Side-chain replacements in a nanobody against a Por secretion system sorting domain protein

The target is a Por secretion system C-terminal sorting domain-containing protein from Flavobacteriaceae.

Target sequence: MKEKYLYIFLLFIITSFSVQAQTAKNSGIAEQTKTENPLEKVQIYPNPVTGGKIYVNAENSSFKTIELYDMLGKRILVTEMNNYQKEINVSNLKAGVYILKLSEKNNSITRKIIIK

Starting nanobody, numbered sequentially along the chain: QVQLQESGGGLVQPGGSLRLSCAASGFTFSKSDMYWVRQAPEKGLEWVSTINPSGSYTYYKDSVKGRFTVSRDNAKNTLYLQMNSLKPEDAAQYYCATTLDIGGDDKLYRGQGTQVTVSS

Backbone model:
């Protein structure tokens, strides 16, 4: 009698574990499909830009190039960073949408920047 | 492949009205922010308006607020700009544009534009 209920209880736990394992596998599948680009962890803020400045926080101090493009694709600014943070002055730029490109030796990433 | 095609430009007198359209294809229009931007010959590119995917939020350059209205029809994959009380300073090539997340990158797309001319 008691062992019968314990078996039913254990079967319920196994069923719940299987659902959680299936969820974890699905999360792992999503992780397996993501692009392996270390620049994805770089923080670029504030966005929208306030106070005319952009800050780029990097995960390492490796050399990086920073470019800003307008909505016609014209490069309007280029600079470099080799530290964990870079400040970029954009106080002279018109309000609008821009593309920031961050590059290192073998990787690049682009991010939408909104300037108000 | 992403395609944006503007239409509805032309010649109008000051105080007049025009309605611009932008036909979109090659991406999920209903999930994308859309922009109107303009360029005059002696000016750089200017942002004019933004509309979110559902159309529930719209944003305008200060000089066009109250005169221009951005809207979208997600069933027709079409973006609109209603321009009222047009001024000579509104004369420009008008582009519709979007940004899309392609493989973790934000990429900008725009059409070829449509010309708006305002003269008395």

All structures and binding changes here are computed predictions, not lab measurements.

1. Q: What does D106E, in the nanobody's CDR3, do?

A: Predicted binding is much weaker than for the parent, here the starting design. Binder Asp106 pairs backbone to backbone with target Thr110, rests against Arg111 and Lys112, and hydrogen-bonds to the Lys112 backbone. With glutamate, the nanobody cannot be placed reliably. The charge is unchanged, so the extra methylene probably spoils a close fit against this target strand.

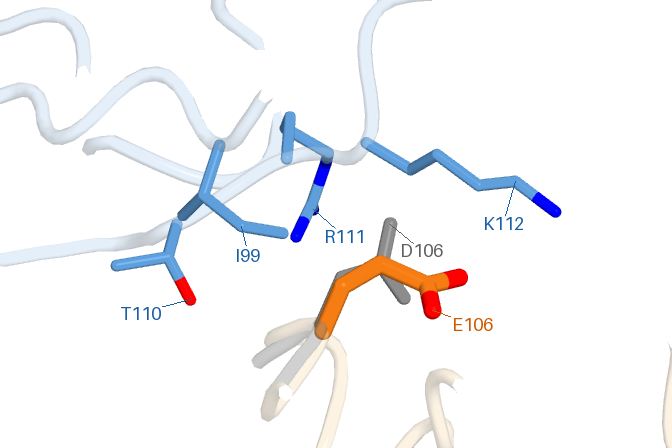
D106E overlaid on the parent's pose, with the old side chain gray, the new one orange, and target Ile99, Thr110, Arg111 and Lys112 blue. Throughout, dashed lines are the polar contacts of just the one model drawn; only those that persist from model to model count as bonds in the text.

2. Q: How does S32E, in CDR1, fare?

A: It is expected to enhance affinity, and this candidate becomes the parent. Neither serine nor glutamate keeps a lasting contact with the target, and binder Leu108 loses its packing against target Ile99. The contacts do not explain the gain.

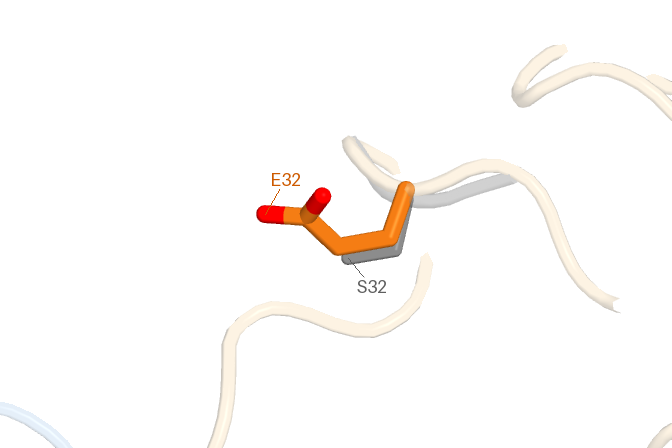
S32E, with the old binder overlaid on the new pose and no target residue near enough to draw.

3. Q: What happens when CDR3 takes T99L, D105K and L108F together?

A: The candidate is predicted to bind far more weakly. In the parent, Thr99 touches target Lys112, Leu108 touches target Met71, and Asp105 lies against target Ile109 while hydrogen-bonding to the Thr110 backbone. No dependable complex emerges after the replacements, so added bulk and charge reversal both remain possible causes.

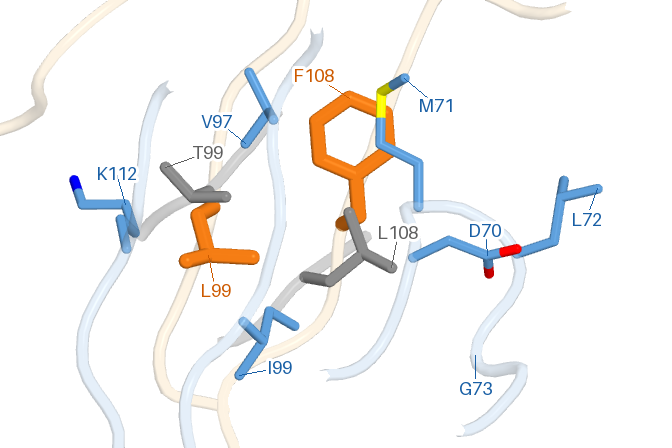
L108F and T99L, with target residues including Met71, Val97, Ile99 and Lys112.

4. Q: What about T99G, I102A and D105T in the same loop?

A: They are expected to reduce affinity sharply, and the binding geometry becomes uncertain. Binder Ile102 has no regular partner, so losing the side chain that meets target Lys112, or altering Asp105 beside the target strand, seems the likelier cause, though neither is isolated.

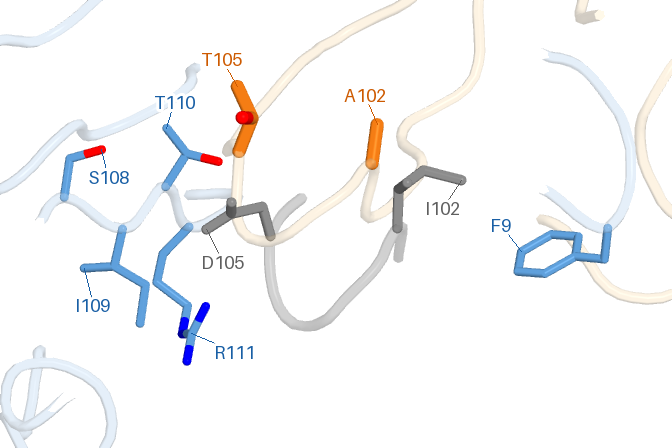
D105T and I102A on the parent's pose, with target Phe9 and Ser108 through Arg111.

5. Q: How do the CDR3 replacements I102V, D106F and L108F compare with the parent?

A: Predicted binding is weaker. Binder Phe106 packs against target Ile99, Thr110 and Lys112 but lacks aspartate's backbone pairing with Thr110 and its bond to Lys112. Binder Phe108 reaches target Val97 and Ile99 as well as Met71, while Val102 stays unengaged. The nanobody shifts: its Tyr59 meets target Pro48 and Ile114, but framework contacts with target Asp70 and Leu72 are lost. The new packing apparently cannot cover the losses.

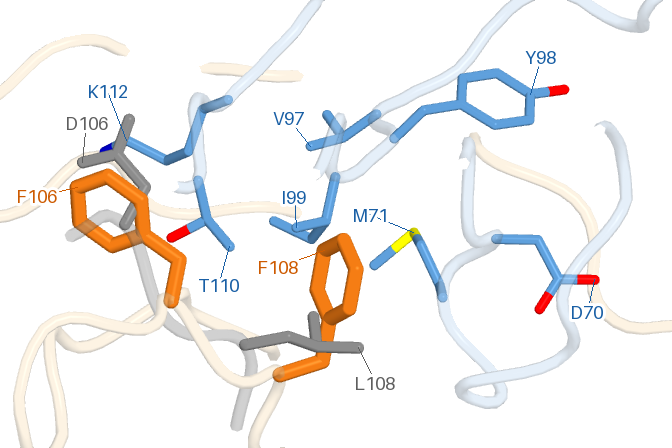
D106F and L108F, with target residues including Met71, Val97, Ile99, Thr110 and Lys112.

6. Q: What comes of T99V, D101E and L108I, also in CDR3?

A: The trio is predicted to boost binding and is carried forward. Binder Val99 keeps the contact with target Lys112, Glu101 has no consistent partner, and Ile108 touches target Ile99 in addition to Met71. The pose moves, and binder Trp47 leaves target Ala95. A better nonpolar fit is plausible, but no single replacement can claim the credit.

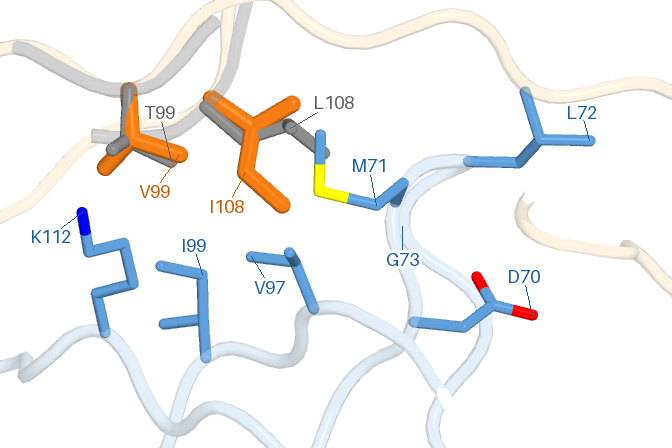
L108I and T99V, with target residues including Met71, Val97, Ile99 and Lys112.

7. Q: Where do D105K, D106F and I108L take the design?

A: This candidate is expected to be a much weaker binder. Its Lys105 loses the hydrogen bond to target Thr110, Phe106 packs against target Ile99 and Thr110 without aspartate's hydrogen bonds, and Leu108 only grazes target Met71 and Leu72. In the shifted pose, binder Tyr59 gains target Pro48, but Tyr35 loses its bond to target Lys112 and some framework packing goes. The missing hydrogen bonds probably contribute.

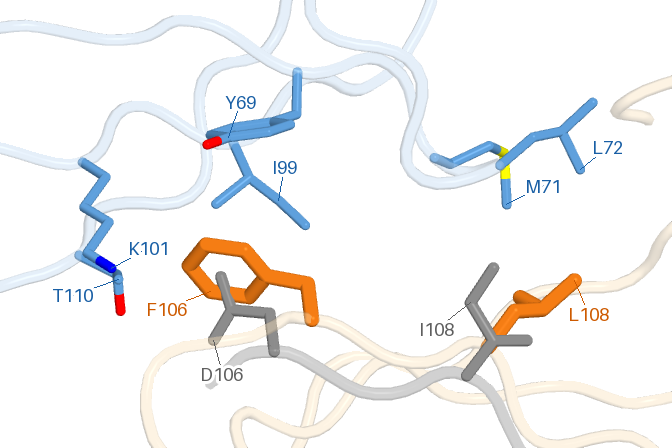
D106F and I108L, with the old binder on the new pose, near target Met71, Leu72, Ile99 and Thr110.

8. Q: What does I108Y do alone?

A: It is predicted to diminish binding greatly. Tyrosine retains isoleucine's contacts with target Met71 and Ile99 and adds Leu72, while binder Trp47 regains target Ala95. More contact need not mean a better fit: a large ring with a polar hydroxyl may sit awkwardly on this nonpolar patch.

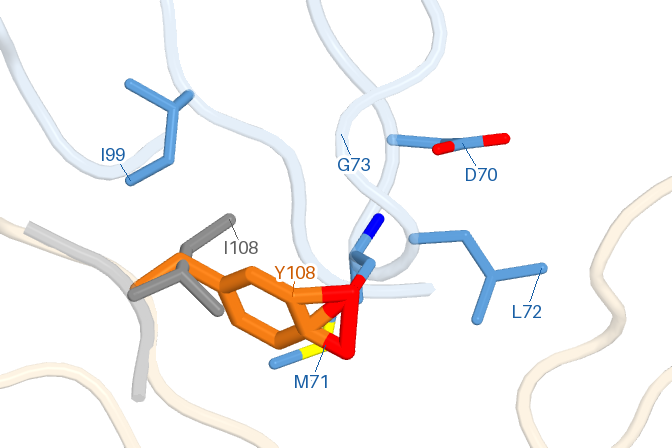
I108Y beside target Asp70, Met71, Leu72, Gly73 and Ile99.

9. Q: What if Y35W in CDR1 joins V99G and D105Y in CDR3?

A: Predicted binding is far weaker, with no trustworthy placement on the target. The parent's Tyr35 lies against target Met71 and Val97 and hydrogen-bonds to Lys112. Tryptophan is larger and lacks the hydroxyl, glycine removes another side chain touching Lys112, and D105Y replaces a partner of the target's Thr110 backbone. Any of these could matter.

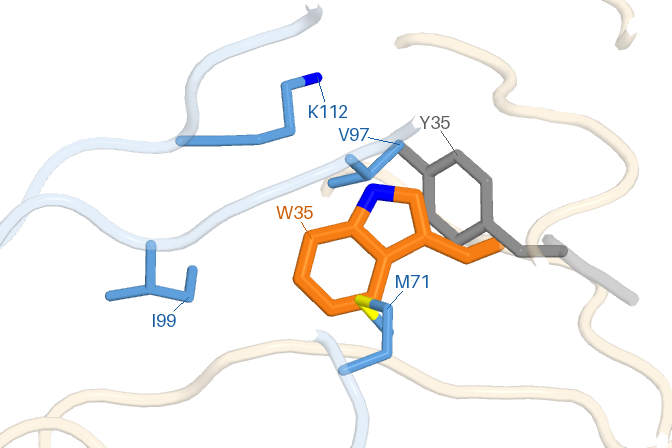
Y35W among target Met71, Val97, Ile99 and Lys112.

10. Q: What is the effect of E101D, which restores the starting residue in CDR3?

A: Predicted binding is about the same, and the parent keeps Glu101. Neither acid engages the target consistently. This suggests that candidate 6 owes its gain to T99V, L108I or both.

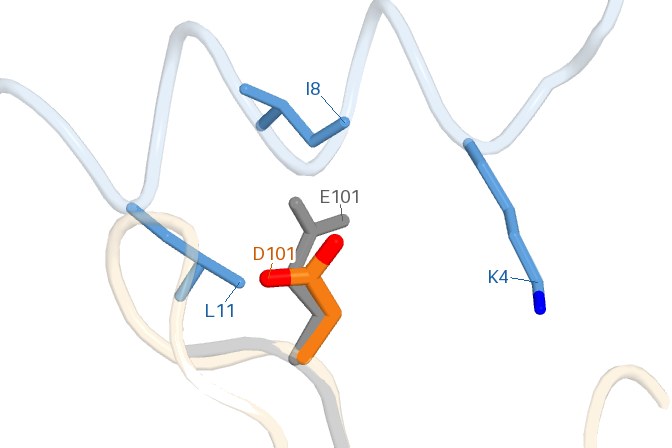
E101D, with the old binder on the new pose and target Lys4, Ile8 and Leu11.

11. Q: How does I108M compare?

A: Expected affinity is essentially unchanged, so Ile108 stays. Methionine covers target Met71 and Ile99 as isoleucine does and also reaches Asp70. The patch seems to tolerate a flexible nonpolar chain without rewarding its length.

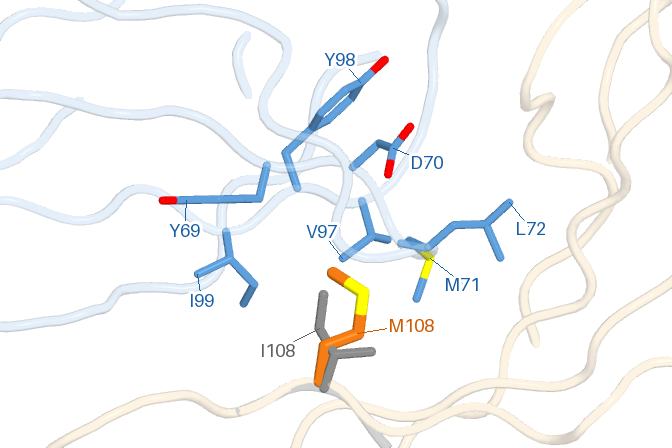
I108M, with target residues including Asp70, Met71, Leu72 and Ile99.

12. Q: And I108A?

A: This candidate is predicted to bind more tightly and becomes the parent. Alanine still touches target Met71 and Ile99. In addition, binder Ala97 now meets target Met71, and binder Val99 meets target Ile99. The smaller side chain may let its neighbours settle closer to the nonpolar surface.

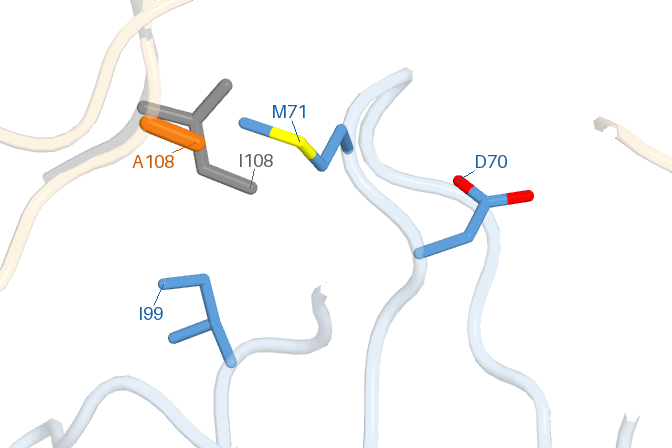
I108A next to target Asp70, Met71 and Ile99.

13. Q: What does D105P do to binding?

A: It is expected to reduce affinity greatly, and no convincing complex is modelled. Binder Asp105 packs against target Ile109 and hydrogen-bonds to the Thr110 backbone. Proline has no polar side chain and restricts the backbone, either of which could upset the loop's fit along the strand.

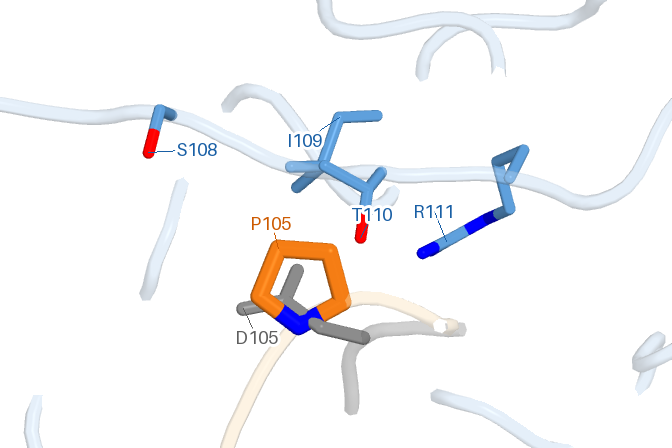
D105P on the parent's pose, beside target Ser108, Ile109, Thr110 and Arg111.

14. Q: How does D105E fare at the same position?

A: The candidate is predicted to bind more weakly. Glutamate preserves the contacts with target Ile109 and the Thr110 backbone, and even adds a hydrogen bond to Thr110. These contacts leave the decline unexplained, though a longer chain may cost more to hold in place.

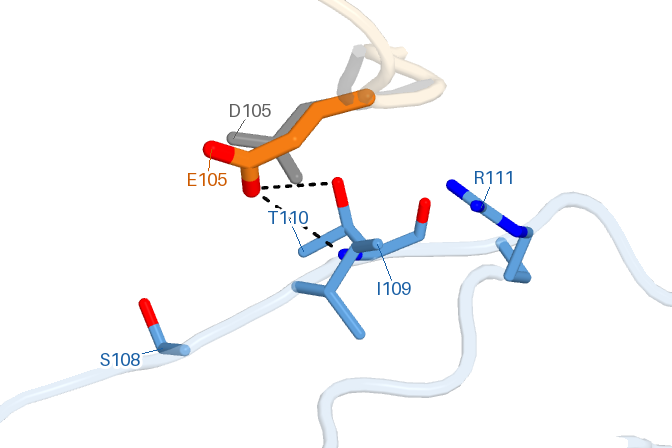
D105E alongside target Ser108, Ile109, Thr110 and Arg111.

15. Q: What follows from G103N, G104Y and D106L in CDR3?

A: They are predicted to diminish binding severely, leaving the pose unresolved. The parent's Gly103 has no stable contact, but its Gly104 backbone hydrogen-bonds to target Arg111. Replacing the glycines may restrict the loop's shape, and leucine cannot make Asp106's side-chain hydrogen bonds. These effects cannot be separated here.

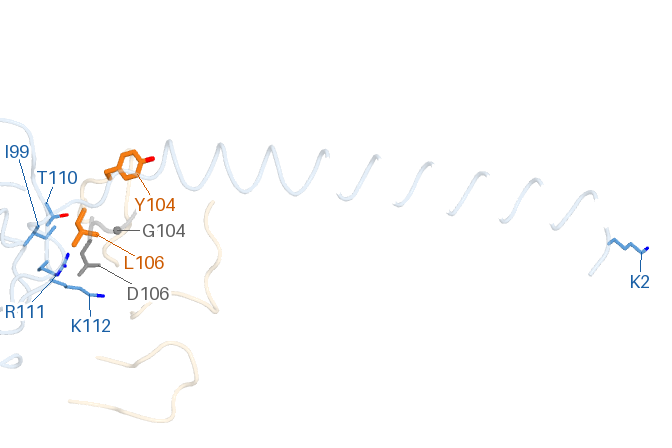
D106L and G104Y, with target Lys2, Ile99, Thr110, Arg111 and Lys112.

16. Q: How do Y35N, E101D and D106E perform together?

A: Predicted binding is much weaker. The pose shifts, and binder Asn35 only brushes target Met71 and Val97, without tyrosine's bond to Lys112. Binder Glu106 keeps the strand hydrogen bonds but no longer packs against Lys112. Since E101D alone changes little, the other two are the likely causes, and D106E is already costly alone in candidate 1.

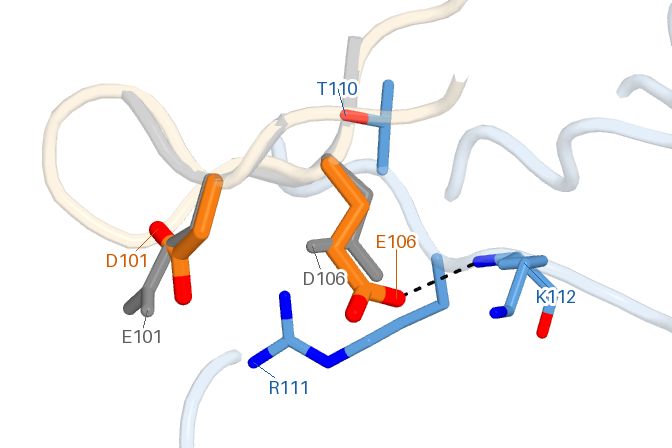
D106E and E101D, with the old binder on the new pose and target Thr110, Arg111 and Lys112.

17. Q: What about D106S by itself?

A: The result is expected to be a weaker binder. Serine keeps the same kinds of contact with target Thr110, Arg111 and Lys112, and binder Trp47 picks up target Ala95. The difference may be electrostatic, since serine offers no negative charge beside the target's arginine and lysine.

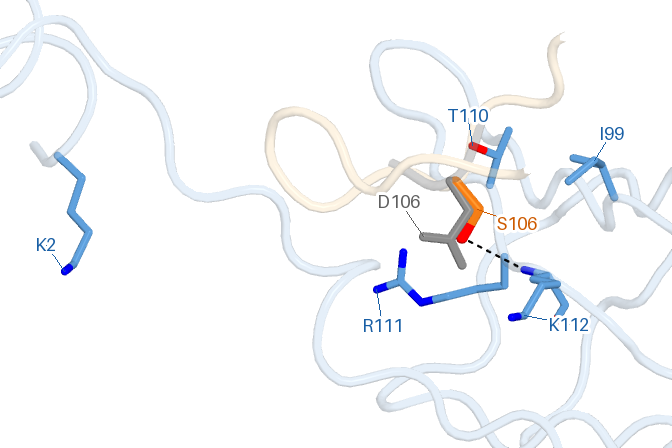
D106S, with target Lys2, Ile99, Thr110, Arg111 and Lys112.

18. Q: What happens with Y35W, G104I and D105R?

A: The candidate is predicted to bind far more weakly and finds no well-defined position. In the parent, these residues hydrogen-bond to target Lys112, Arg111 and Thr110, respectively. All three grow larger, and arginine brings positive charge toward an already basic strand, so crowding and repulsion are both plausible.

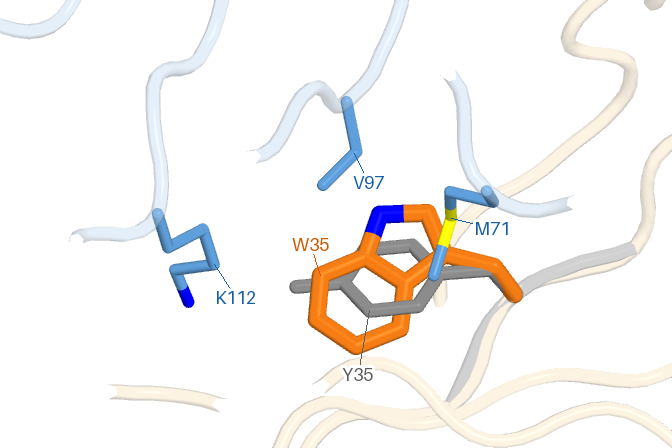
Y35W on the parent's pose, near target Met71, Val97 and Lys112.

19. Q: What does A108D do?

A: It is expected to reduce affinity steeply, with no reliable bound arrangement. Binder Ala108 sits against target Met71 and Ile99. A carboxylate there would probably shed water without finding a polar partner, and nearby target Asp70 may repel it.

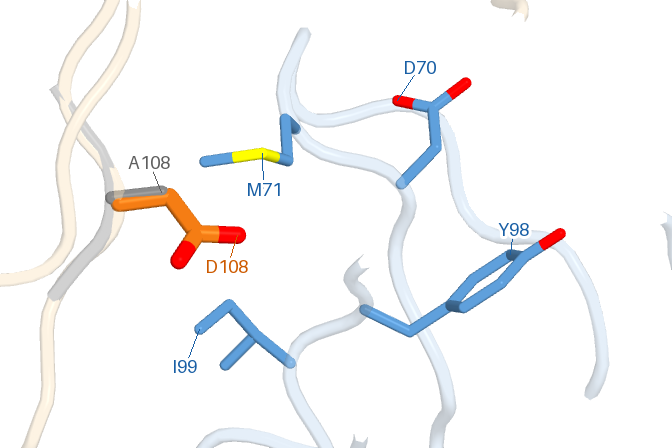
A108D on the parent's pose, with target Asp70, Met71, Tyr98 and Ile99.

The best design overall is candidate 12, which carries S32E, T99V, D101E and L108A relative to the start. It is predicted to bind much more tightly than the starting nanobody, and its interface is modelled with confidence.

Final sequence: QVQLQESGGGLVQPGGSLRLSCAASGFTFSKEDMYWVRQAPEKGLEWVSTINPSGSYTYYKDSVKGRFTVSRDNAKNTLYLQMNSLKPEDAAQYYCATVLEIGGDDKAYRGQGTQVTVSS

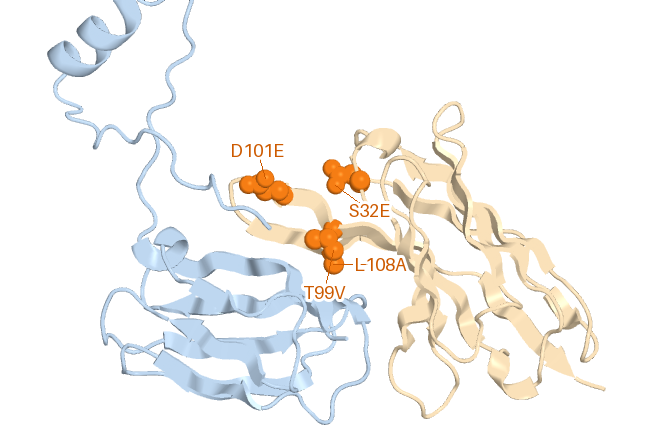
The final complex, with the target pale blue, the binder pale orange and side chains that differ from the start as orange spheres.

The predictions favor a CDR3 that lies closely along the target strand from Ile109 to Lys112. On the binder, that means Gly104 with its backbone hydrogen bond, followed by short, acidic aspartates at 105 and 106, where even glutamate does worse. In CDR1, Asp33 forms a salt bridge with target Lys112, and Tyr35 bonds to the same lysine while covering target Met71 and Val97. The case for keeping Asp33, Tyr35 and Gly104 is less direct, as none is replaced alone.

Against target Met71 and Ile99, the predictions favor compact nonpolar residues: alanine at binder position 108, alongside Ala97 and Val99. Binder framework residues Leu45, Tyr95 and Arg110 pack around target Leu72, and Trp47 rests on target Gly96. Binder Glu32 is favored for no visible reason, while position 101 accepts either acid. The predictions argue against tyrosine or aspartate at 108, proline at 105, and trading the strand's hydrogen bonds for bulkier packing.